Side-chain replacements in an antibody Fv against a biotin-requiring enzyme

The target was a biotin-requiring enzyme from Bacillaceae, or possibly one domain of it: MFQKIHEVSSFEQGKIAEVYVKPLEYVYEWEPLFTIQTENGSLAKVHVGASGIIKDIHVTAGETIKADTVLAVIEDDLKLSGSD

The starting antibody Fv had this sequence: VH: QVQLPESGPRLVKPSETLSLTCSVSGESISSGSYLWTWIRQHPGKGLEWIGNILDSGSTHYSPSLKTRLTISIDTSKNQFYLRLNSATAADTAVYYCARFLLDSNGLLYPDPQSVVWGQGTTVTVSS VL: DIVMTQSPLSLPVTPGEPASISCRSSQSDPNDKLSKFVDWYLQKPGQSPQLLIYLLSNRASGVPDRFSGSGSGTYFTLKISRVEAEDVGVYYCMQDLRLPYTFGQGTKVEIK

Modelled complex:
Amino acid sequence: MFQKIHEVSSFEQGKIAEVYVKPLEYVYEWEPLFTIQTENGSLAKVHVGASGIIKDIHVTAGETIKADTVLAVIEDDLKLSGSD
Amino acid sequence: QVQLPESGPRLVKPSETLSLTCSVSGESISSGSYLWTWIRQHPGKGLEWIGNILDSGSTHYSPSLKTRLTISIDTSKNQFYLRLNSATAADTAVYYCARFLLDSNGLLYPDPQSVVWGQGTTVTVSS
Amino acid sequence: DIVMTQSPLSLPVTPGEPASISCRSSQSDPNDKLSKFVDWYLQKPGQSPQLLIYLLSNRASGVPDRFSGSGSGTYFTLKISRVEAEDVGVYYCMQDLRLPYTFGQGTKVEIK
Repeated sequence: MFQKIHEVSSFEQGKIAEVYVKPLEYVYEWEPLFTIQTENGSLAKVHVGASGIIKDIHVTAGETIKADTVLAVIEDDLKLSGSD
Repeated sequence: QVQLPESGPRLVKPSETLSLTCSVSGESISSGSYLWTWIRQHPGKGLEWIGNILDSGSTHYSPSLKTRLTISIDTSKNQFYLRLNSATAADTAVYYCARFLLDSNGLLYPDPQSVVWGQGTTVTVSS
Repeated sequence: DIVMTQSPLSLPVTPGEPASISCRSSQSDPNDKLSKFVDWYLQKPGQSPQLLIYLLSNRASGVPDRFSGSGSGTYFTLKISRVEAEDVGVYYCMQDLRLPYTFGQGTKVEIK
């Protein structure tokens, strides 16, 4: 049973360019989950700060998002990195 | 224009601590959207990632160096630091600091995937 | 750790001709994610490395159109459609899918 839920968001506004993860997938600490295409056409990566299981994904490729939109929810896998 | 000059002693004796400073100019280190990174290049060899620090103080370390490695940040001085304890000859390298843009709102930069490198500083570990 | 292996390690070129550098990863990944997180760097003589290609195939700002990146699975390629004298230096692939980030050994490109 996991001890901590992490919400993944981004400071970027823009369009979701690609989604690299699926619900129930295991992800590693600092794994990139999404790319966002910014207004100038560049791509930015969105990372997760903890390892664990993708609980939910709130966005799809092509969707426009505002800054600080929650994009995904991760359930910590109880590894020592989750001590906060 | 962003610059990342590295500084510190160029000669370190075996078993002593290798300490370097990266001074960030042209932008604030505390903007929240960057990985502040140390990378080294061994003589006649390729590049090796050492570790990252975020302005929050959160770190990621190369597993091969983790037990000897400390990366720290001082946002008030606009600097971040490398400390590698118990130096050996294998630590002789050119050390680079770098800025990786991994998550930003694009409005801060024309290319949020741009990477900025320092000029590099050679550190020799020798008696 | 994901090991990145480049080939060739030395690449003599003639200006005006195409060049190709390969990079192979030691691991594959479900859904082919690793191929999406391959970068290429160029270190020109006497300079720091500079980013050429990010996220497999995107050119960094100011990088000429003659550079292109591609790949899938465990095999990745940087191509230069027509080599120019200014393209000499050491080219590195890097993966940034998983920590620790790792570089290939480098490919030295030089004029014949």

Every structure and every effect on binding described here is a computational prediction, not a measurement.

The first candidate changed H:Leu102 to Thr, H:Pro112 to Thr and L:Lys33 to Leu (H: and L: mark the antibody's heavy and light chains, target residues have no prefix, and each chain is numbered sequentially). In silico, its affinity fell far below that of the starting design. H:Leu102 had rested against Trp30, H:Pro112 had grazed Ser42, and L:Lys33 in CDR-L1 had lain against Tyr20 while forming salt bridges with Glu25 and Glu31. The candidate could not be placed reliably on the target. Leucine cannot pair with glutamates, a plausible cost, although no single replacement could be blamed.

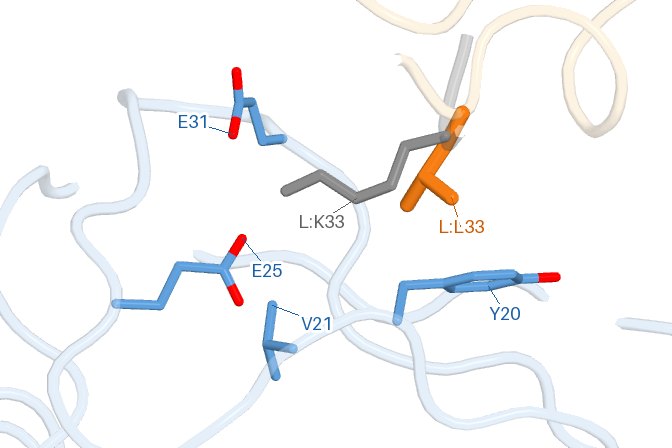
L:Lys33 to Leu beside Tyr20, Glu25 and Glu31, with the old side chain gray, the new one orange and target residues blue. Only one of the repeated predictions is pictured each time, with dashes for its possible hydrogen bonds; only those that persist from model to model count as bonds in the text.

The next candidate changed L:Asp96 to Leu in CDR-L3. In a word, the prediction was worse. The aspartate had formed a salt bridge with Lys45, and with leucine no dependable binding geometry emerged. The two side chains are similar in size, so the loss of the negative charge was the likely cause.

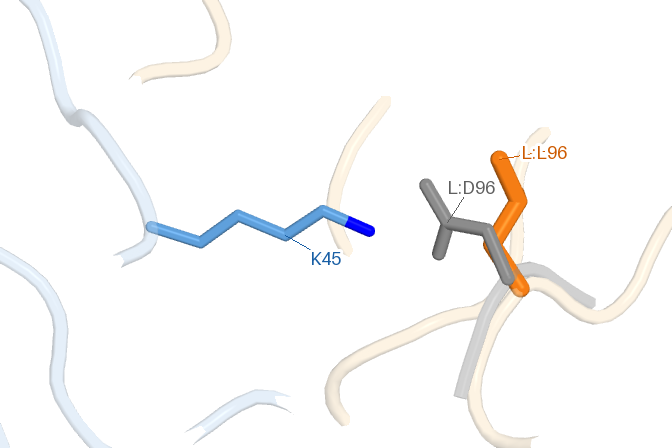
L:Asp96 to Leu beside the target's Lys45.

H:Leu102 to Arg, L:Asn31 to Trp and L:Leu97 to Tyr came together, and were predicted to destabilize the complex. H:Leu102 in CDR-H3 had met Trp30, L:Asn31 had only brushed Lys22 and Glu25, and L:Leu97 had sat against Glu31 and Pro32. The new contacts were uncertain. A charged arginine may have suited the indole of Trp30 less well than leucine, but its effect was not isolated.

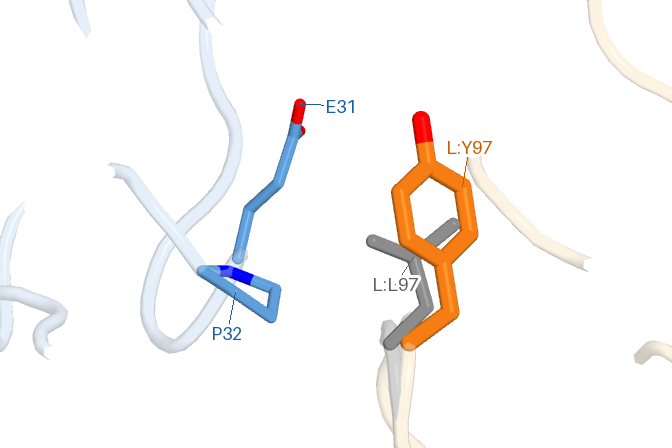
L:Leu97 to Tyr beside the target's Glu31 and Pro32.

Another candidate combined L:Lys36 to Met, L:Leu55 to Asn and L:Asn58 to Leu. As far as predicted binding went, the set was detrimental. L:Lys36 had paired with Glu18 and touched Tyr20. In CDR-L2, L:Leu55 had nestled against Thr35, Leu43 and Lys45, while L:Asn58 had scarcely reached Leu43. No convincing pose was found. A polar amide at the largely nonpolar contact of L:Leu55 was one possible liability.

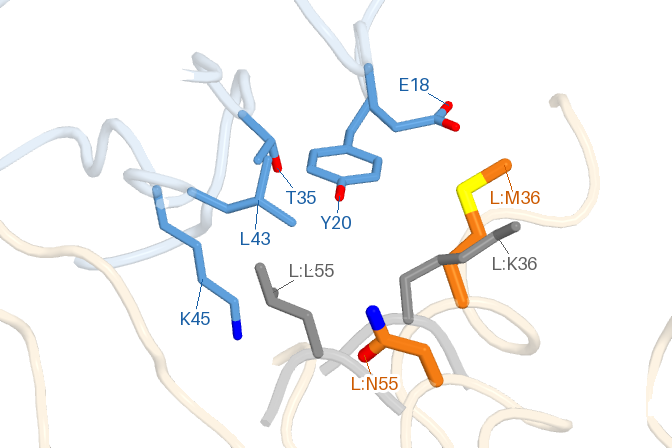
L:Lys36 to Met and L:Leu55 to Asn, with the target's Glu18, Tyr20, Thr35, Leu43 and Lys45.

L:Phe37 to Gln, in CDR-L1, was tried alone. Computed affinity declined steeply relative to the running best, still the starting design. The phenyl ring had fitted among Tyr20, Pro32 and Lys45, whereas the glutamine candidate had no well-defined position on the target. A flexible polar side chain probably could not replace a flat nonpolar face against two rings and a lysine's aliphatic stem.

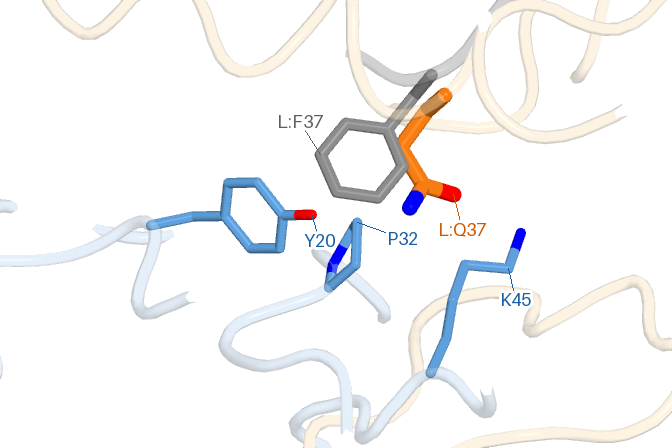
L:Phe37 to Gln among the target's Tyr20, Pro32 and Lys45.

Next came L:Asp96 to Tyr. The predicted verdict, in brief, was far worse. The salt bridge to Lys45 was again forfeited, and the complex could not be modelled with confidence. Since tyrosine cost more than leucine had, its bulk may have compounded the missing charge.

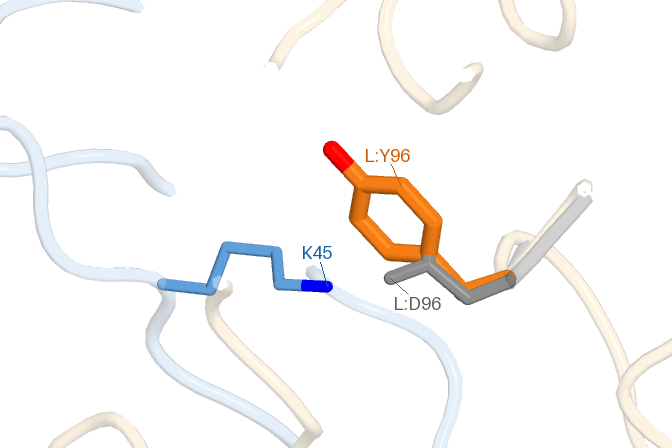
L:Asp96 to Tyr beside the target's Lys45.

H:Leu35 to Phe, in CDR-H1, was predicted to stabilize the complex and was carried forward. Both side chains lay against Trp30, but the Fv shifted on the target. The backbone of H:Leu102 gained a hydrogen bond to His47, while H:His60 and L:Leu99 lost touch with Trp30. An aromatic ring may have matched the indole better, though the gain could also have come from the shift.

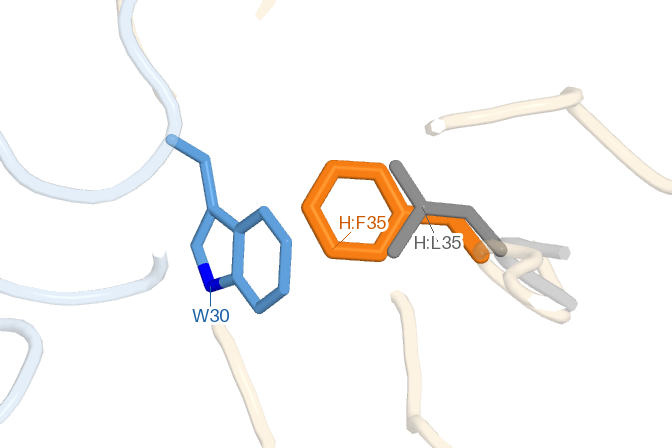
H:Leu35 to Phe beside the target's Trp30.

The following candidate added H:Leu102 to Phe, H:Asp103 to Ser and L:Phe37 to Ile. For modelled binding, this was strongly detrimental. H:Leu102 had contacted Trp30 and His47, H:Asp103 had only skirted Lys45 and His47, and L:Phe37 had kept its place among Tyr20, Pro32 and Lys45. Where the new side chains would sit was unresolved. The result echoed the earlier removal of the L:Phe37 ring, though the heavy-chain replacements may have contributed.

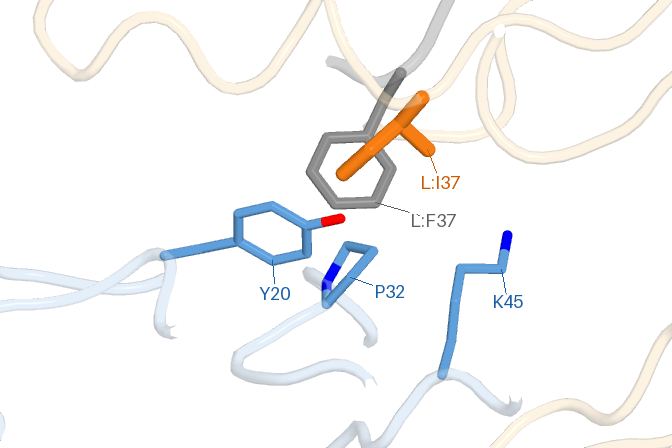
L:Phe37 to Ile among the target's Tyr20, Pro32 and Lys45.

CDR-H3 then received H:Leu108 to Met, H:Pro110 to Ile and H:Pro112 to Leu. In silico, affinity improved greatly over the running best, and all three were kept. H:Leu108 had touched Thr38, and H:Pro110 had touched Ser42. The pose shifted again, with the methionine now lying among Val8, Ser10, Phe11, Val46 and Leu71, and the isoleucine against Phe11 and Glu12. H:Leu112 just reached Ala44, where proline had made no lasting contact.

Nearby, H:Leu107 met His6, and H:Asp103 settled against Phe11, close to the like charge of Glu12. Hydrogen bonds were lost from H:Leu102 to His47 and from H:Ser104 and H:Gly106 to Glu12. Removing two prolines may have freed the loop to cover a hydrophobic patch worth more than those bonds, but the credit belonged to the set.

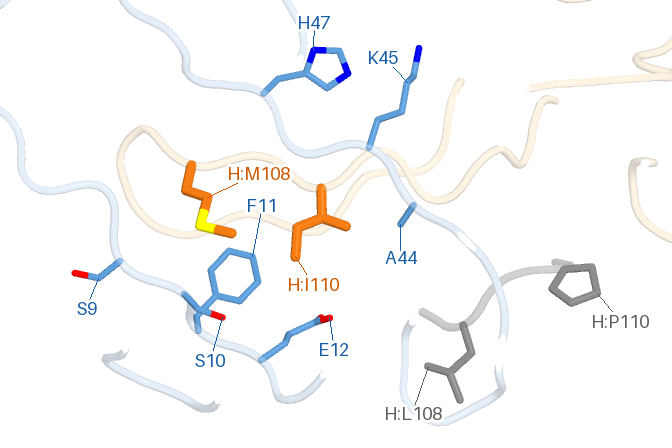
H:Leu108 to Met and H:Pro110 to Ile, with target residues including Ser10, Phe11, Glu12 and His47.

L:Lys36 to Val was next paired with L:Leu97 to Tyr. Summed up in a word, the prediction was better, and both joined the running best. Valine kept the contact with Tyr20 but gave up the salt bridge to Glu18. Tyrosine lay against Pro32 as leucine had, and the backbone of L:Asp96 gained a hydrogen bond to Lys45. The Glu18 pairing thus seemed dispensable. L:Tyr97 had also appeared in a losing candidate, a reminder that a group's result need not apply to each member.

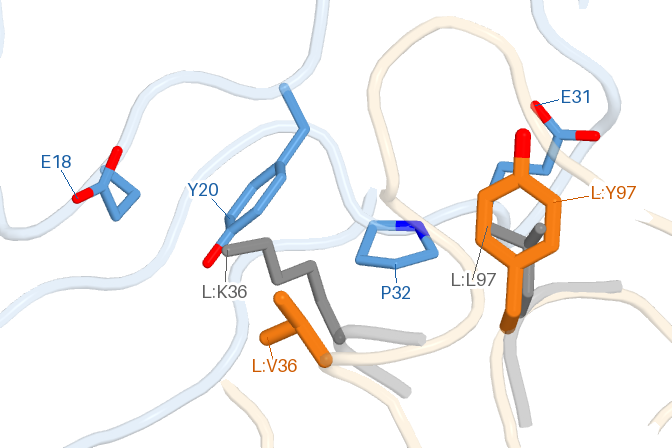
L:Lys36 to Val and L:Leu97 to Tyr, with the target's Glu18, Tyr20, Glu31 and Pro32.

A further candidate carried H:Ile110 to Gly, H:Asp111 to Leu and the framework replacement L:Tyr54 to His. The computed outcome was a greatly destabilized complex. H:Ile110 had been lying against Phe11 and Ile36, H:Asp111 had held Lys45 through packing and a hydrogen bond between backbones, and L:Tyr54 had hardly met Leu43. No trustworthy arrangement remained. Glycine removes a hydrophobic side chain and loosens a loop, and leucine removes a negative charge near Lys45, so either could have mattered.

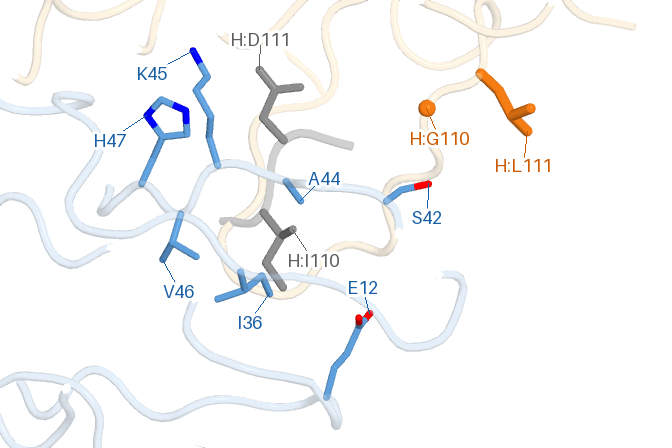
H:Ile110 to Gly and H:Asp111 to Leu, with target residues including Glu12, Ile36 and Lys45.

H:Leu107 to Phe, H:Leu112 to Ile and L:Tyr54 to Glu followed. As far as expected binding was concerned, they were highly detrimental. H:Leu107 had rested on His6 and Gly49; phenylalanine met His6, Val48 and Ala50 and kept the backbone hydrogen bond with Gly49. H:Ile112 lost the faint contact with Ala44, L:Glu54 grazed Leu43 as tyrosine had, and H:His60 returned to Trp30. These modest changes did not explain so large a decline.

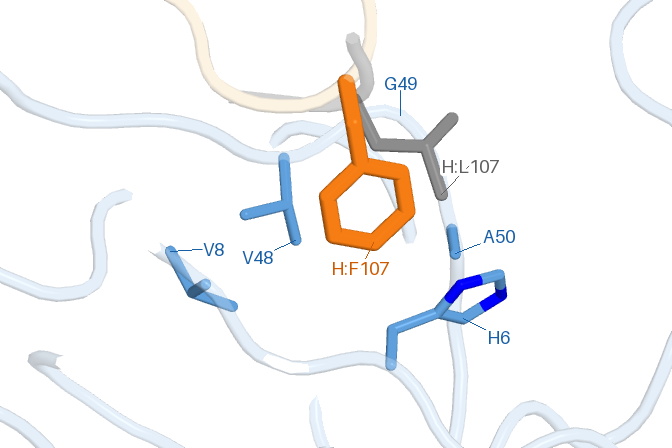
H:Leu107 to Phe among the target's His6, Val8, Val48, Gly49 and Ala50.

L:Lys33 to Val was then combined with L:Asp96 to Trp. Modelled affinity dropped far below the running best. L:Lys33 had lain against Tyr20, hydrogen-bonded to its backbone and paired with Glu25, while L:Asp96 had held Lys45 by a salt bridge and a backbone hydrogen bond. The candidate had no reliable placement. Neither new side chain could form an ion pair, and the result agreed with the earlier replacements of L:Asp96, although the share due to L:Val33 was unknown.

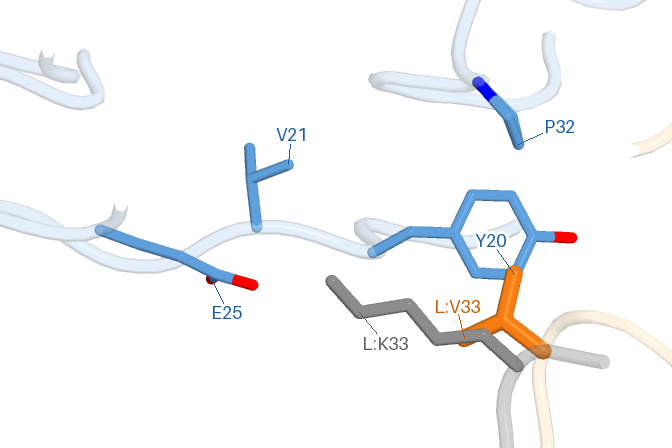
L:Lys33 to Val beside the target's Tyr20, Val21, Glu25 and Pro32.

H:Asp103 to Arg reversed a charge in CDR-H3. Put simply, predicted binding was better, and the replacement was retained. Both residues lay against Phe11, but where aspartate had faced the like charge of Glu12, arginine formed a salt bridge with it. Turning repulsion into attraction probably accounted for the gain. In addition, H:His60 met Trp30, H:Asn105 hydrogen-bonded to the backbone of Ser9, and H:Leu107 exchanged its packing against Gly49 for Val8.

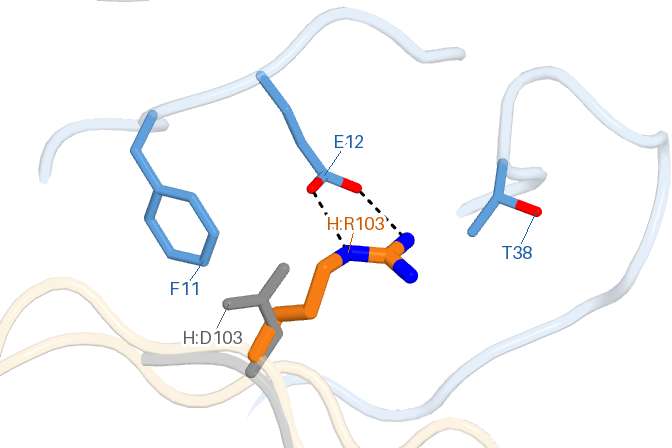
H:Asp103 to Arg beside the target's Phe11, Glu12 and Thr38.

H:Leu112 to Glu, in the same loop, was predicted to destabilize the complex severely. Leucine had only brushed Ala44, and glutamate made no persistent contact, so the direct contacts explained little. Elsewhere, H:His60 lost a hydrogen bond to Glu29 and H:Tyr109 lost its packing against His47. The new charge may have disturbed the shape of the loop.

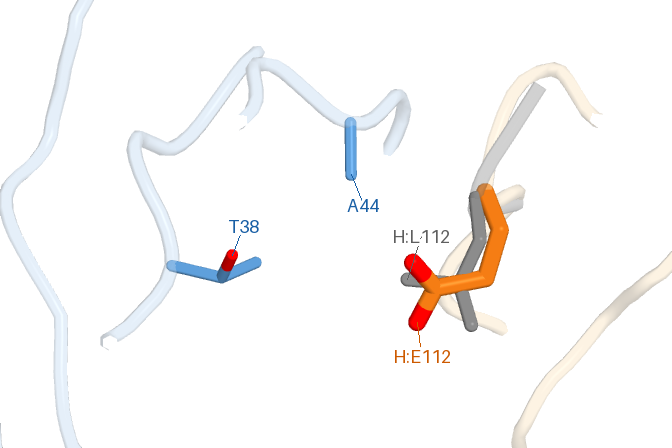
H:Leu112 to Glu, with the target's Thr38 and Ala44.

The best design overall was the candidate that introduced H:Arg103, and it was predicted to bind far better than the start. It also carried H:Phe35, H:Met108, H:Ile110, H:Leu112, L:Val36 and L:Tyr97, and its interface was modelled with confidence.

Its sequence was: VH: QVQLPESGPRLVKPSETLSLTCSVSGESISSGSYFWTWIRQHPGKGLEWIGNILDSGSTHYSPSLKTRLTISIDTSKNQFYLRLNSATAADTAVYYCARFLLRSNGLMYIDLQSVVWGQGTTVTVSS VL: DIVMTQSPLSLPVTPGEPASISCRSSQSDPNDKLSVFVDWYLQKPGQSPQLLIYLLSNRASGVPDRFSGSGSGTYFTLKISRVEAEDVGVYYCMQDYRLPYTFGQGTKVEIK

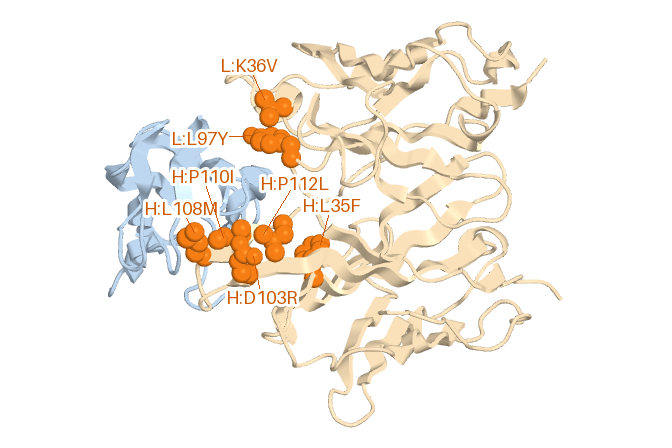
The whole final complex, with the target pale blue, the binder pale orange and side chains that differ from the start as orange spheres.

Against this target, the predictions favored nonpolar contact supported by matched charges. In CDR-H3, hydrophobic side chains at H:107, H:108 and H:110 covered the patch around Val8, Phe11, Ile36, Val46 and Leu71, while H:Tyr109 and H:Asp111 paired backbone to backbone with His47 and Lys45. Phenylalanine was preferred at H:35, which joined H:Leu54 and H:Leu102 around Trp30, and at L:37, among Tyr20, Pro32 and Lys45. The best-supported charges were arginine at H:103 for Glu12 and aspartate at L:96 for Lys45. Keeping L:Lys33, L:Leu55, H:Leu102 and H:Asp111 also appeared favorable, though they were changed only in groups.

The predictions disfavored nonpolar or aromatic residues at L:96, loss of the ring at L:37, an acid facing Glu12, and glutamate at H:112, a position that mattered despite scarcely reaching the target.